# Substitutions in a minibinder against a Nup54 domain protein

The target is the nucleoporin Nup54 alpha-helical domain-containing protein from Aureobasidium pullulans.

Target sequence: MDKHVEPEQTADDDKGDTLVLEKDNARKVAFKALFTTFQTKFQEQKRLEPAHRTAVLSLQHARHEAIWYQAITRLNLQTIDLDNNPSLDQYSHFLRLEVECIKRRSKMNRGLRKIITLADEMVAIEKKIRTEYGAELDQLSTEVRQLFDERTALVRKRLARIKDQCSKVMANARR

Starting binder sequence: MSIEELFEEFYERKGGELLKKIGKAFEKYEKSKGKEFTKEDLIDAIAEIIANFLIDFLEEVKELN

Folding the sequences together gives this model.
């Protein structure tokens, strides 16, 4: 490819080159902002995942405690003996275990909604990048582009799995 | 004293607090328009409020024995 160098540039040529560079810079700035926002949201979701995983396990533990307590005490919720303090203690303790389950479920659900919101936002940003900034995306190194593709695939897979789990829960609640 | 009489007396004293807590849960749901505080969160909050109310009742019955 031959370089064509002119010894002198006119004001129109300089102005045209300046406008092209300013427009190209504006697109690169806008692309970089979207790309950075995606990566920031991915890191935030990654930061939230251990806490959410802990909340899931914490709820499972509370459920197992309530089930086991009812089983070993043979607690009959249909026949409460109000004249027997050990029986009243058993009913009160079981209710406290159920309250703990409710609290842990609520905490788990709030964490899950944050993860879903981040996933939806990242999918929207990915679509915008691919439709409006394909050239800028293609100019990234192979490693960076592969990382972006891997992260978008992970986000979409997790979102699909969560939505499938929510559909199963809603179907069971109808029974 | 029967269970019904004990509960009626307890509700007379504490029922206002119960209703106030339930009302606050509904307010939170309405302000959120179901987004940050969903219908499921509202149901869970009401269940917790009622369960704690029953726990408080059982503790008072225990103190009478």
């Amino acid at each position: 490819m031959d370089k064509h160098v002119e010894p002198e540039q006119t004001a129109d040529d300089d102005k045209g080159d300046t406008l092209v560079l300013e427009k190209d810079n504006a697109r690169k700035v806008a692309f970089k902002a979207l790309f950075t926002t995606f990566q920031t949201k991915f890191q935030e979701q990654k930061r939230l995942e251990p806490a959410h995983r802990t909340a899931v396990l914490s709820l499972q533990h509370a459920r197992h405690e309530a089930i086991w307590y009812q089983a070993i005490t043979r607690l009959n919720l249909q026949t409460i003996d109000l004249d027997n303090n050990p029986s009243l203690d058993q009913y009160s303790h079981f209710l406290r275990l159920e309250v703990e389950c409710i609290k842990r479920r609520s905490k788990m659900n709030r964490g899950l909604r944050k993860i879903i919101t981040l996933a939806d936002e990242m999918v929207a940003i990915e679509k915008k990048i691919r439709t409006e900034y394909g050239a800028e995306l293609d100019q990234l190194s192979t490693e960076v582009r592969q990382l972006f593709d891997e992260r978008t695939a992970l986000v979409r897979k997790r979102l699909a799995r969560i939505k499938d789990q929510c559909s199963k829960v809603m179907a069971n609640a109808r029974r | 004293m029967s269970i019904e009489e004990l509960f009626e007396e307890f509700y007379e004293r504490k029922g206002g607090e119960l209703l106030k807590k339930i009302g606050k849960a509904f307010e939170k749901y309405e302000k959120s328009k179901g987004k940050e505080f969903t219908k499921e969160d509202l149901i869970d909050a009401i269940a917790e409020i009622i369960a704690n109310f029953l726990i408080d009742f059982l503790e008072e019955v225990k103190e009478l024995n």

All structures and outcomes described here are computed predictions, and none has been tested by experiment.

## Round 1: I3→F

Variant I3→F is predicted to be a poorer binder than the starting design, which serves as the first reference. In the binder's first helix, I3 rests against target L82. Phenylalanine keeps the hydrophobic character but adds a rigid ring, and the variant has no reliable placement on the target. The substitution is dropped.

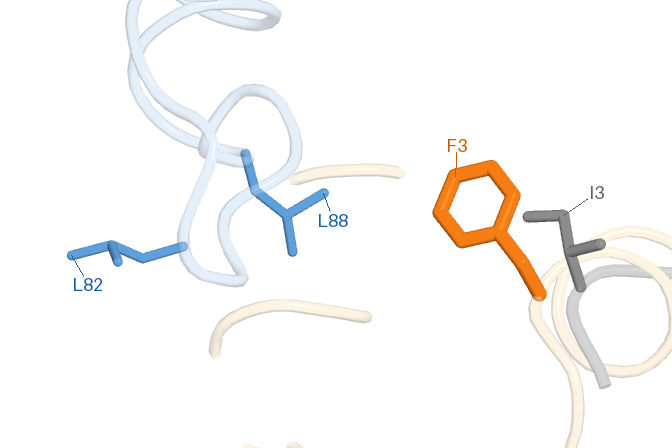
I3→F near target L82 and L88, with the old side chain in gray, the new one in orange and target residues in blue. Here and below, any dashes link polar atoms that lie close in one sampled model; the text goes by what most predictions agree on, which may be fewer bonds.

## Round 2: L58→F

The expectation is that L58→F weakens binding. L58, in the binder's second helix, lies against target Y91, whereas the phenylalanine variant yields no dependable binding geometry. An aromatic ring may fit this space less well than a branched aliphatic chain. L58 stays.

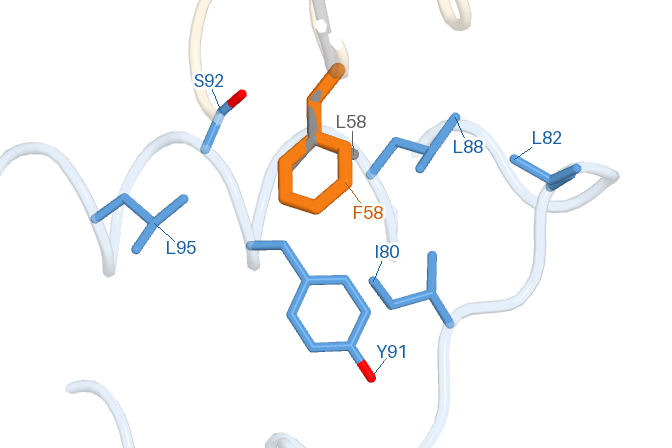
L58→F among target L82, L88, Y91, S92 and L95.

## Round 3: V61→D

With V61→D in place, the binder is predicted to bind the target worse. V61, late in the second helix, contacts target L82 and L88, and with aspartate the arrangement of the complex becomes uncertain. The likely cause is the cost of burying a charge against two leucines. The reference is unchanged.

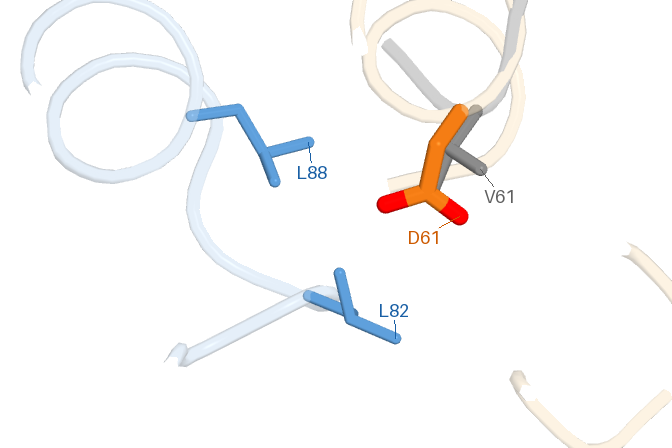
V61→D, overlaid on the earlier design's pose, beside target L82 and L88.

## Round 4: E4→K

Predicted binding improves with E4→K. Neither side chain at this first-helix position makes a lasting contact with the target, so the contacts do not explain the gain. The charge reversal might act through longer-range electrostatics or the binder's own fold. This variant becomes the reference.

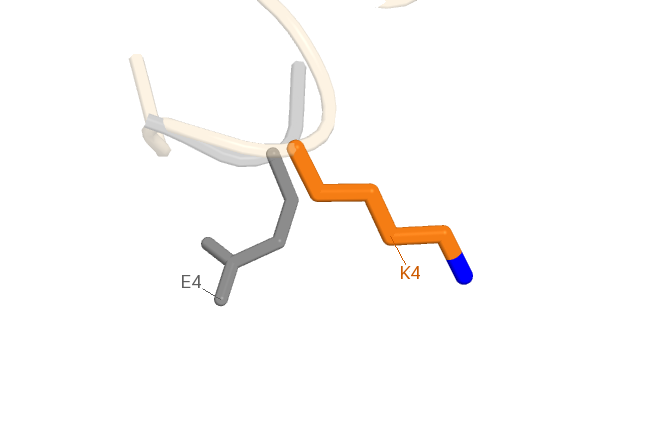
E4→K, with no target residue near enough to be shown.

## Round 5: N52→S

Variant N52→S is modelled as a compromised binder. N52, in the second helix, only grazes target V99, and the smaller serine does the same. These similar contacts offer no clear reason for the decline, and N52 is retained.

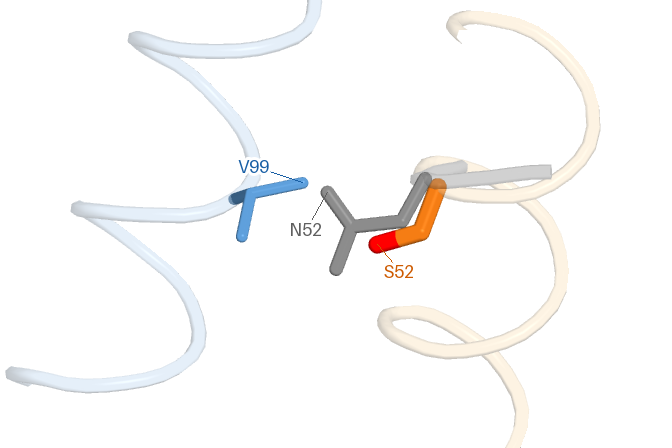
N52→S next to target V99.

## Round 6: E48→D

E48→D is expected to weaken binding greatly. From the second helix, E48 lies against target V99 and K103 and forms a salt bridge with that lysine. The aspartate variant cannot be placed with confidence. Aspartate has the same charge but one methylene fewer, which suggests that reach and packing surface matter here. E48 stays.

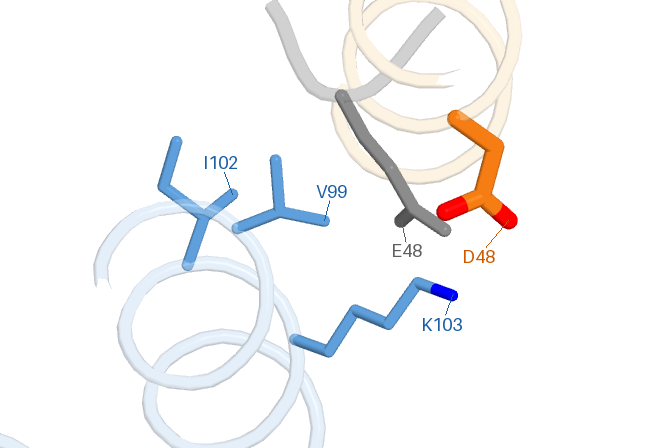
E48→D near target V99, I102 and K103.

## Round 7: I55→K/K62→T

With I55→K/K62→T in place, the binder is predicted to bind far worse. Both positions are in the second helix. I55 sits against target L95 and R96, while K62 contacts target N85 and L88, with a backbone hydrogen bond to N85 and a salt bridge to target D89.

The variant has no well-defined binding mode. Lysine at 55 would put a positive charge beside a leucine and an arginine, and threonine at 62 cannot form a salt bridge. This round does not separate the two effects, and neither substitution is kept.

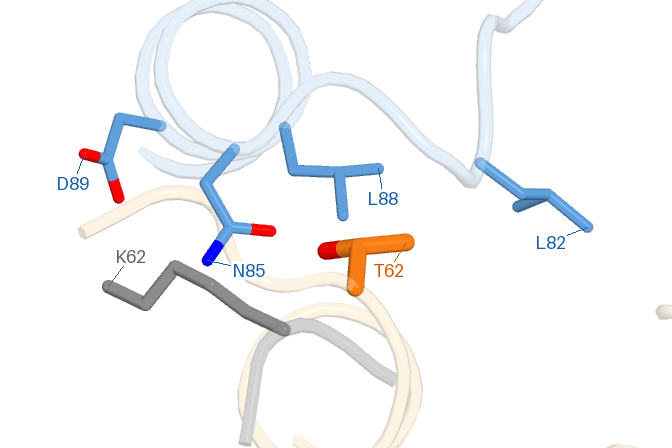
K62→T, overlaid on the earlier design's pose, with target L82, N85, L88 and D89.

## Round 8: D44→S

Computed binding worsens sharply with D44→S. Early in the second helix, D44 touches target I102, forms a salt bridge with target R105 and hydrogen-bonds to target S106. With serine, the binder's position on the target is unresolved. Serine can hydrogen-bond but has no charge, so losing the pairing with R105 is a plausible cause. D44 is retained.

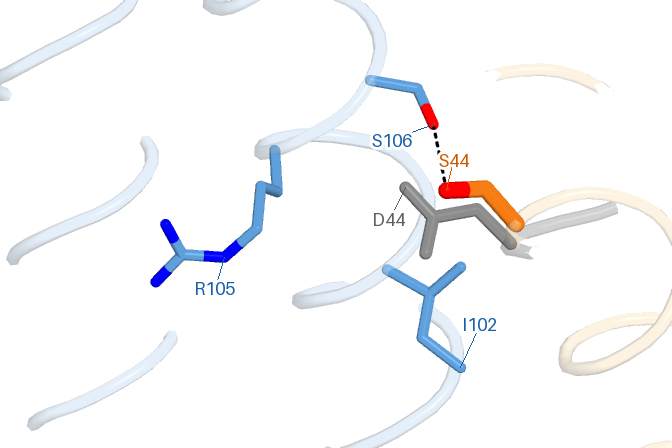
D44→S beside target I102, R105 and S106.

## Round 9: A51→L

Variant A51→L is predicted to be an improved binder. A51, midway along the second helix, scarcely reaches target L95 and V99, whereas leucine packs against target E98 and V99. The larger side chain probably fills spare room beside the valine and the aliphatic part of the glutamate. A51→L joins E4→K in the new reference.

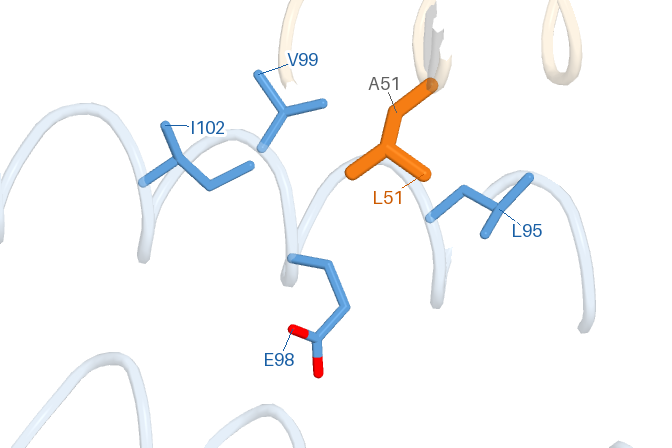
A51→L among target L95, E98, V99 and I102.

## Round 10: K62→T

The prediction is that K62→T alone weakens binding severely. In the reference, K62 still contacts target N85 and L88, with its backbone hydrogen bond to N85 and its salt bridge to target D89. Threonine leaves no trustworthy model of the complex. Being short, neutral and less suited to helices, it probably cannot replace lysine's reach and charge.

K62→T is discarded. It could be enough to account for round 7, which leaves the effect of I55→K unknown.

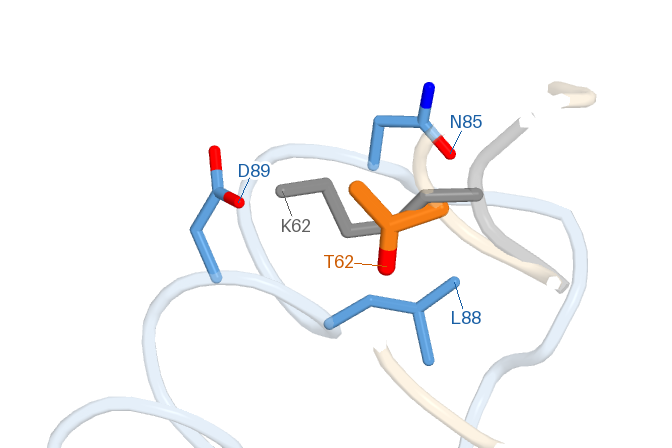
K62→T, superimposed on the earlier design's pose, near target N85, L88 and D89.

## Round 11: I3→F/L6→K

With I3→F/L6→K in the first helix, the binder is expected to bind the target better. F3 rests on target L82, as I3 does. L6 only brushes that leucine, while K6 forms a salt bridge with target D83. Elsewhere, binder N65 loses its packing against D83.

The new charge pair is an appealing explanation, since I3→F alone is unfavorable in round 1. However, L6→K is not tested alone, and the background now includes K4 and L51, so the gain belongs to the pair. Both substitutions enter the reference.

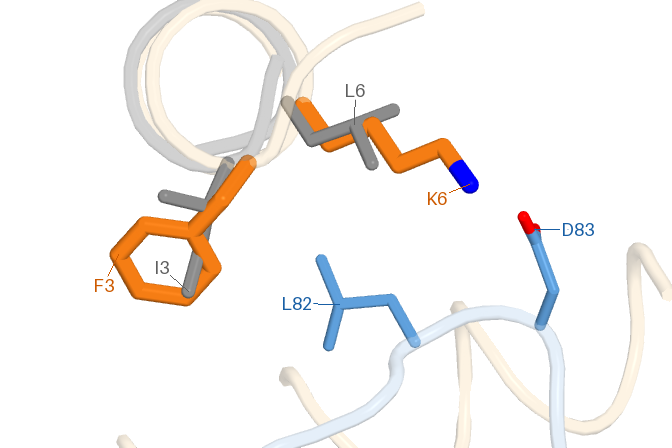
I3→F/L6→K beside target L82 and D83.

## Round 12: A45→E/N52→L

Predicted binding roughly holds with A45→E/N52→L, both in the second helix. Position 45 has no persistent target contact as either alanine or glutamate. At 52, leucine turns a marginal contact with target V99 into firmer packing, but the pair brings no net benefit and is not adopted.

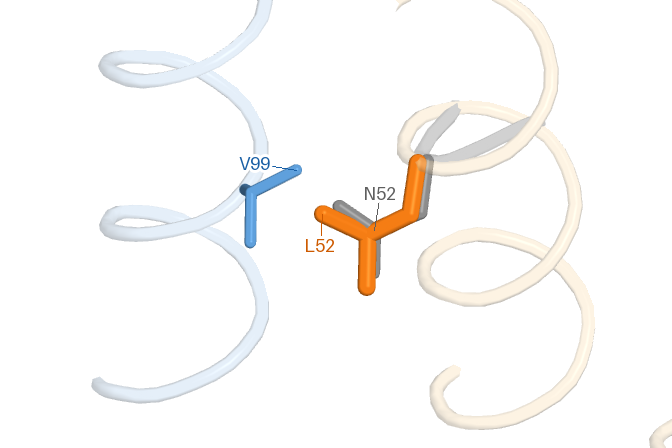
N52→L next to target V99.

## Round 13: K6→H/D44→Y

Variant K6→H/D44→Y is modelled as a severely compromised binder. H6 contacts target L82 in place of the K6 salt bridge to target D83. Y44 lies against target I102 and R105 but lacks the D44 salt bridge to that arginine. Packing apparently fails to make up for the two lost charge pairs, although the share of each substitution is unknown. The reference stands.

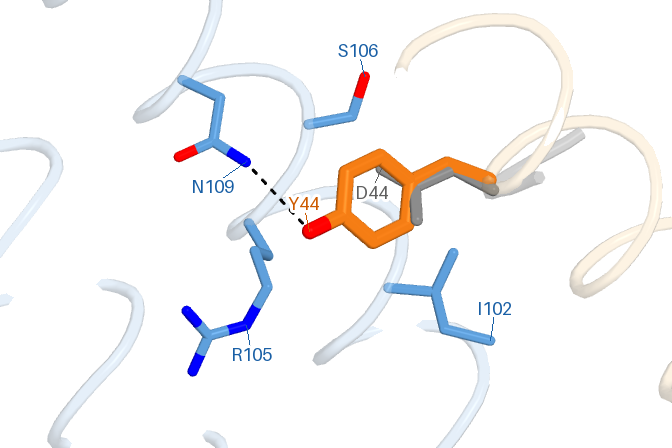
D44→Y with target I102, R105, S106 and N109.

## Round 14: E48→Q/K62→T

E48→Q/K62→T is expected to weaken binding greatly. In the reference, E48 lies against target V99 and K103, and K62 engages target N85 and D89. No reliable arrangement emerges for the variant. Glutamine keeps the length of glutamate without its charge, but K62→T is already very damaging alone, so the result says little about charge at 48. Both are dropped.

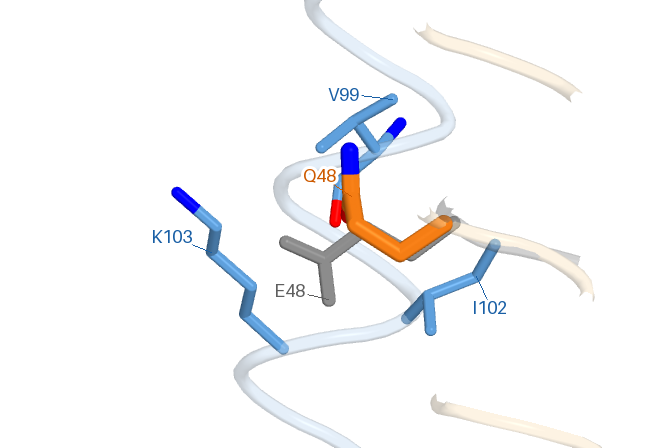
E48→Q, overlaid on the earlier design's pose, near target V99, I102 and K103.

## Round 15: N52→M/L58→P

With N52→M/L58→P in place, the binder is predicted to bind much worse. The reference has N52 at the edge of target V99 and L58 against target Y91, while the variant's contacts cannot be assigned with confidence. Proline lacks the backbone amide hydrogen used in helical bonding and may distort the second helix, though a contribution from methionine cannot be excluded. Neither is kept.

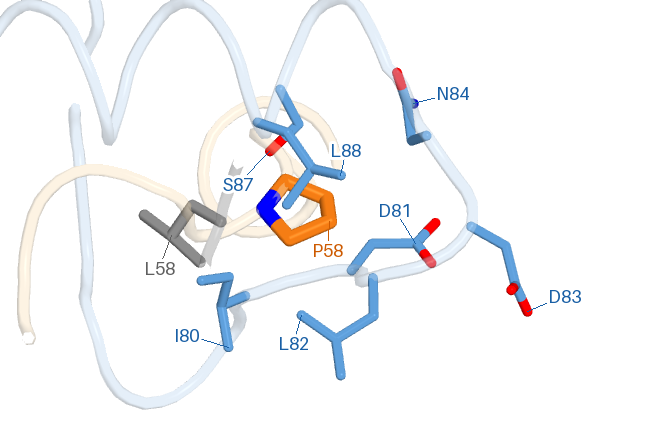
L58→P, superimposed on the earlier design's pose, with target I80 through N84, S87 and L88.

## Round 16: F3→Y

Computed binding falls steeply with F3→Y. Tyrosine preserves the packing against target L82 and adds a hydrogen bond to its backbone. Elsewhere, however, binder K6 loses its salt bridge to target D83, and binder L51 loses contact with target E98. Binder E59 also ceases to lie close to the like-charged target D89.

Satisfying the hydroxyl may shift the binder at the expense of more useful contacts, so an added hydrogen bond need not be a net gain. F3 stays.

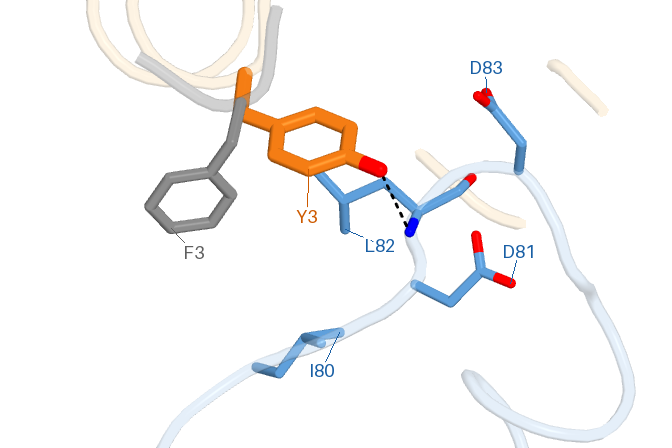
F3→Y beside target I80, D81, L82 and D83.

## Round 17: D44→W/I55→Y

Variant D44→W/I55→Y is predicted to be a poorer binder. W44 rests on target I102 and R105 without the salt bridge that D44 makes. Y55 keeps the contacts of I55 with target L95 and R96 and adds target S92. Binder E40 gains a hydrogen bond to target N109, and binder K62 gains packing with target L88 and D89, but binder E59 loses its salt bridge to target R96.

As in round 13, lost charge pairs may outweigh added contacts, though neither substitution is isolated. The reference is unchanged.

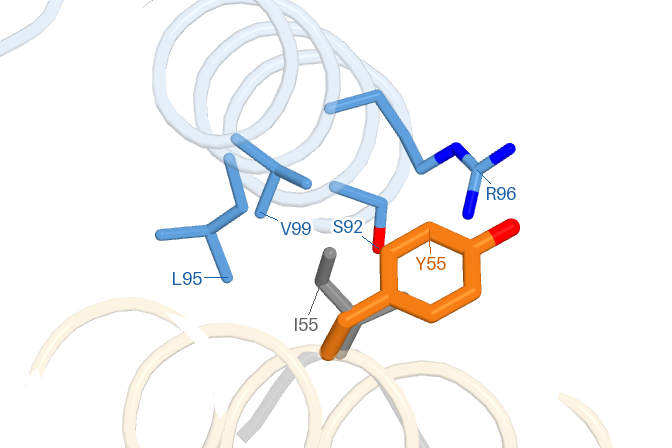
I55→Y among target S92, L95, R96 and V99.

## Round 18: N52→L

The expectation is that N52→L alone leaves binding about the same. Leucine again makes fuller contact with target V99 than asparagine does, while binder E59 loses its salt bridge to target R96. The two changes may offset each other, and the reference keeps N52.

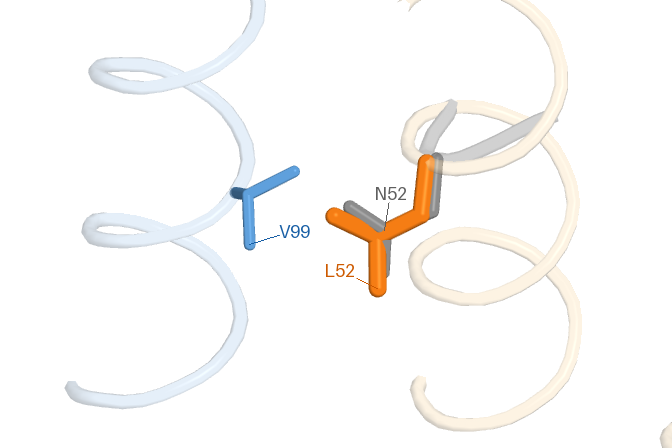
N52→L beside target V99.

## Round 19: L64→Q

With L64→Q in place, the binder is predicted to bind about as well as the reference. Neither residue, at the end of the second helix, makes a stable target contact, which may explain the tolerance. The salt bridge from binder K6 to target D83 disappears without evident cost, a caution against treating it as essential. The substitution is not adopted.

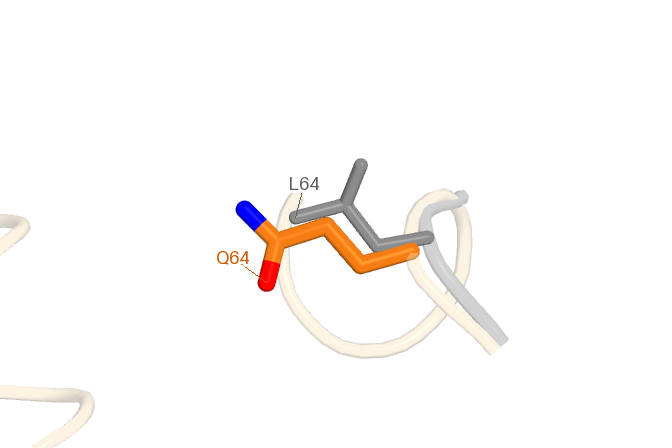
L64→Q, with no target residue close enough to appear.

## The design with I3→F/E4→K/L6→K/A51→L

The best design is the reference established in round 11. It is predicted to bind far better than the starting design, and its interface is modelled with confidence.

Final binder sequence: MSFKEKFEEFYERKGGELLKKIGKAFEKYEKSKGKEFTKEDLIDAIAEIILNFLIDFLEEVKELN

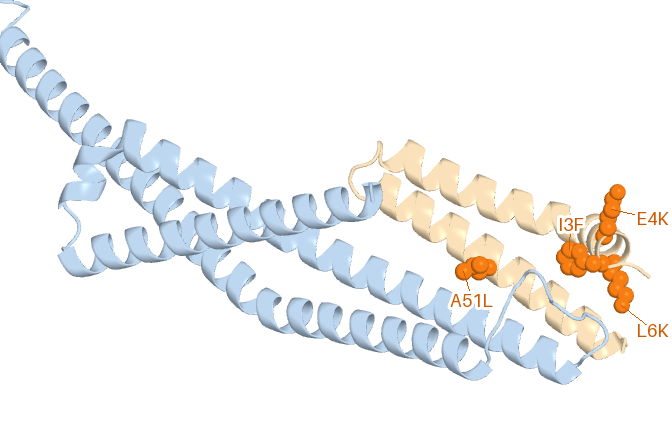
The whole final complex, with the target in pale blue, the binder in pale orange and the side chains of I3→F/E4→K/L6→K/A51→L as orange spheres.

## What the predictions favor against this target

The predictions favor a binder helix that lays aliphatic side chains along the target's helix and adjoining loop. Binder L51 meets target E98 and V99, I55 meets target L95 and R96, L58 meets target Y91, and V61 meets target L82 and L88. Leucine is preferred to alanine at 51, but extra bulk does not help everywhere: phenylalanine at 58 is unfavorable, and leucine at 52 is neutral.

Charged side chains of suitable length flank this strip. Single substitutions give the strongest support to aspartate at 44 opposite target R105, glutamate at 48 against target V99 and K103, and lysine at 62 opposite target N85 and D89. Binder T38 and D41 also engage target R113, E59 engages target S92 and R96, and N65 engages target L82 and N85, although these four positions are not varied.

In the binder's first helix, the predictions favor F3 and K6 together, facing target L82 and D83, and lysine at 4 despite its lack of a steady contact.

They argue against serine at 44 or 52, aspartate at 48 or 61, threonine at 62 and tyrosine at 3. Aromatic residues at 44, lysine or tyrosine at 55 and proline at 58 also warrant caution, though they appear only in unfavorable pairs of substitutions.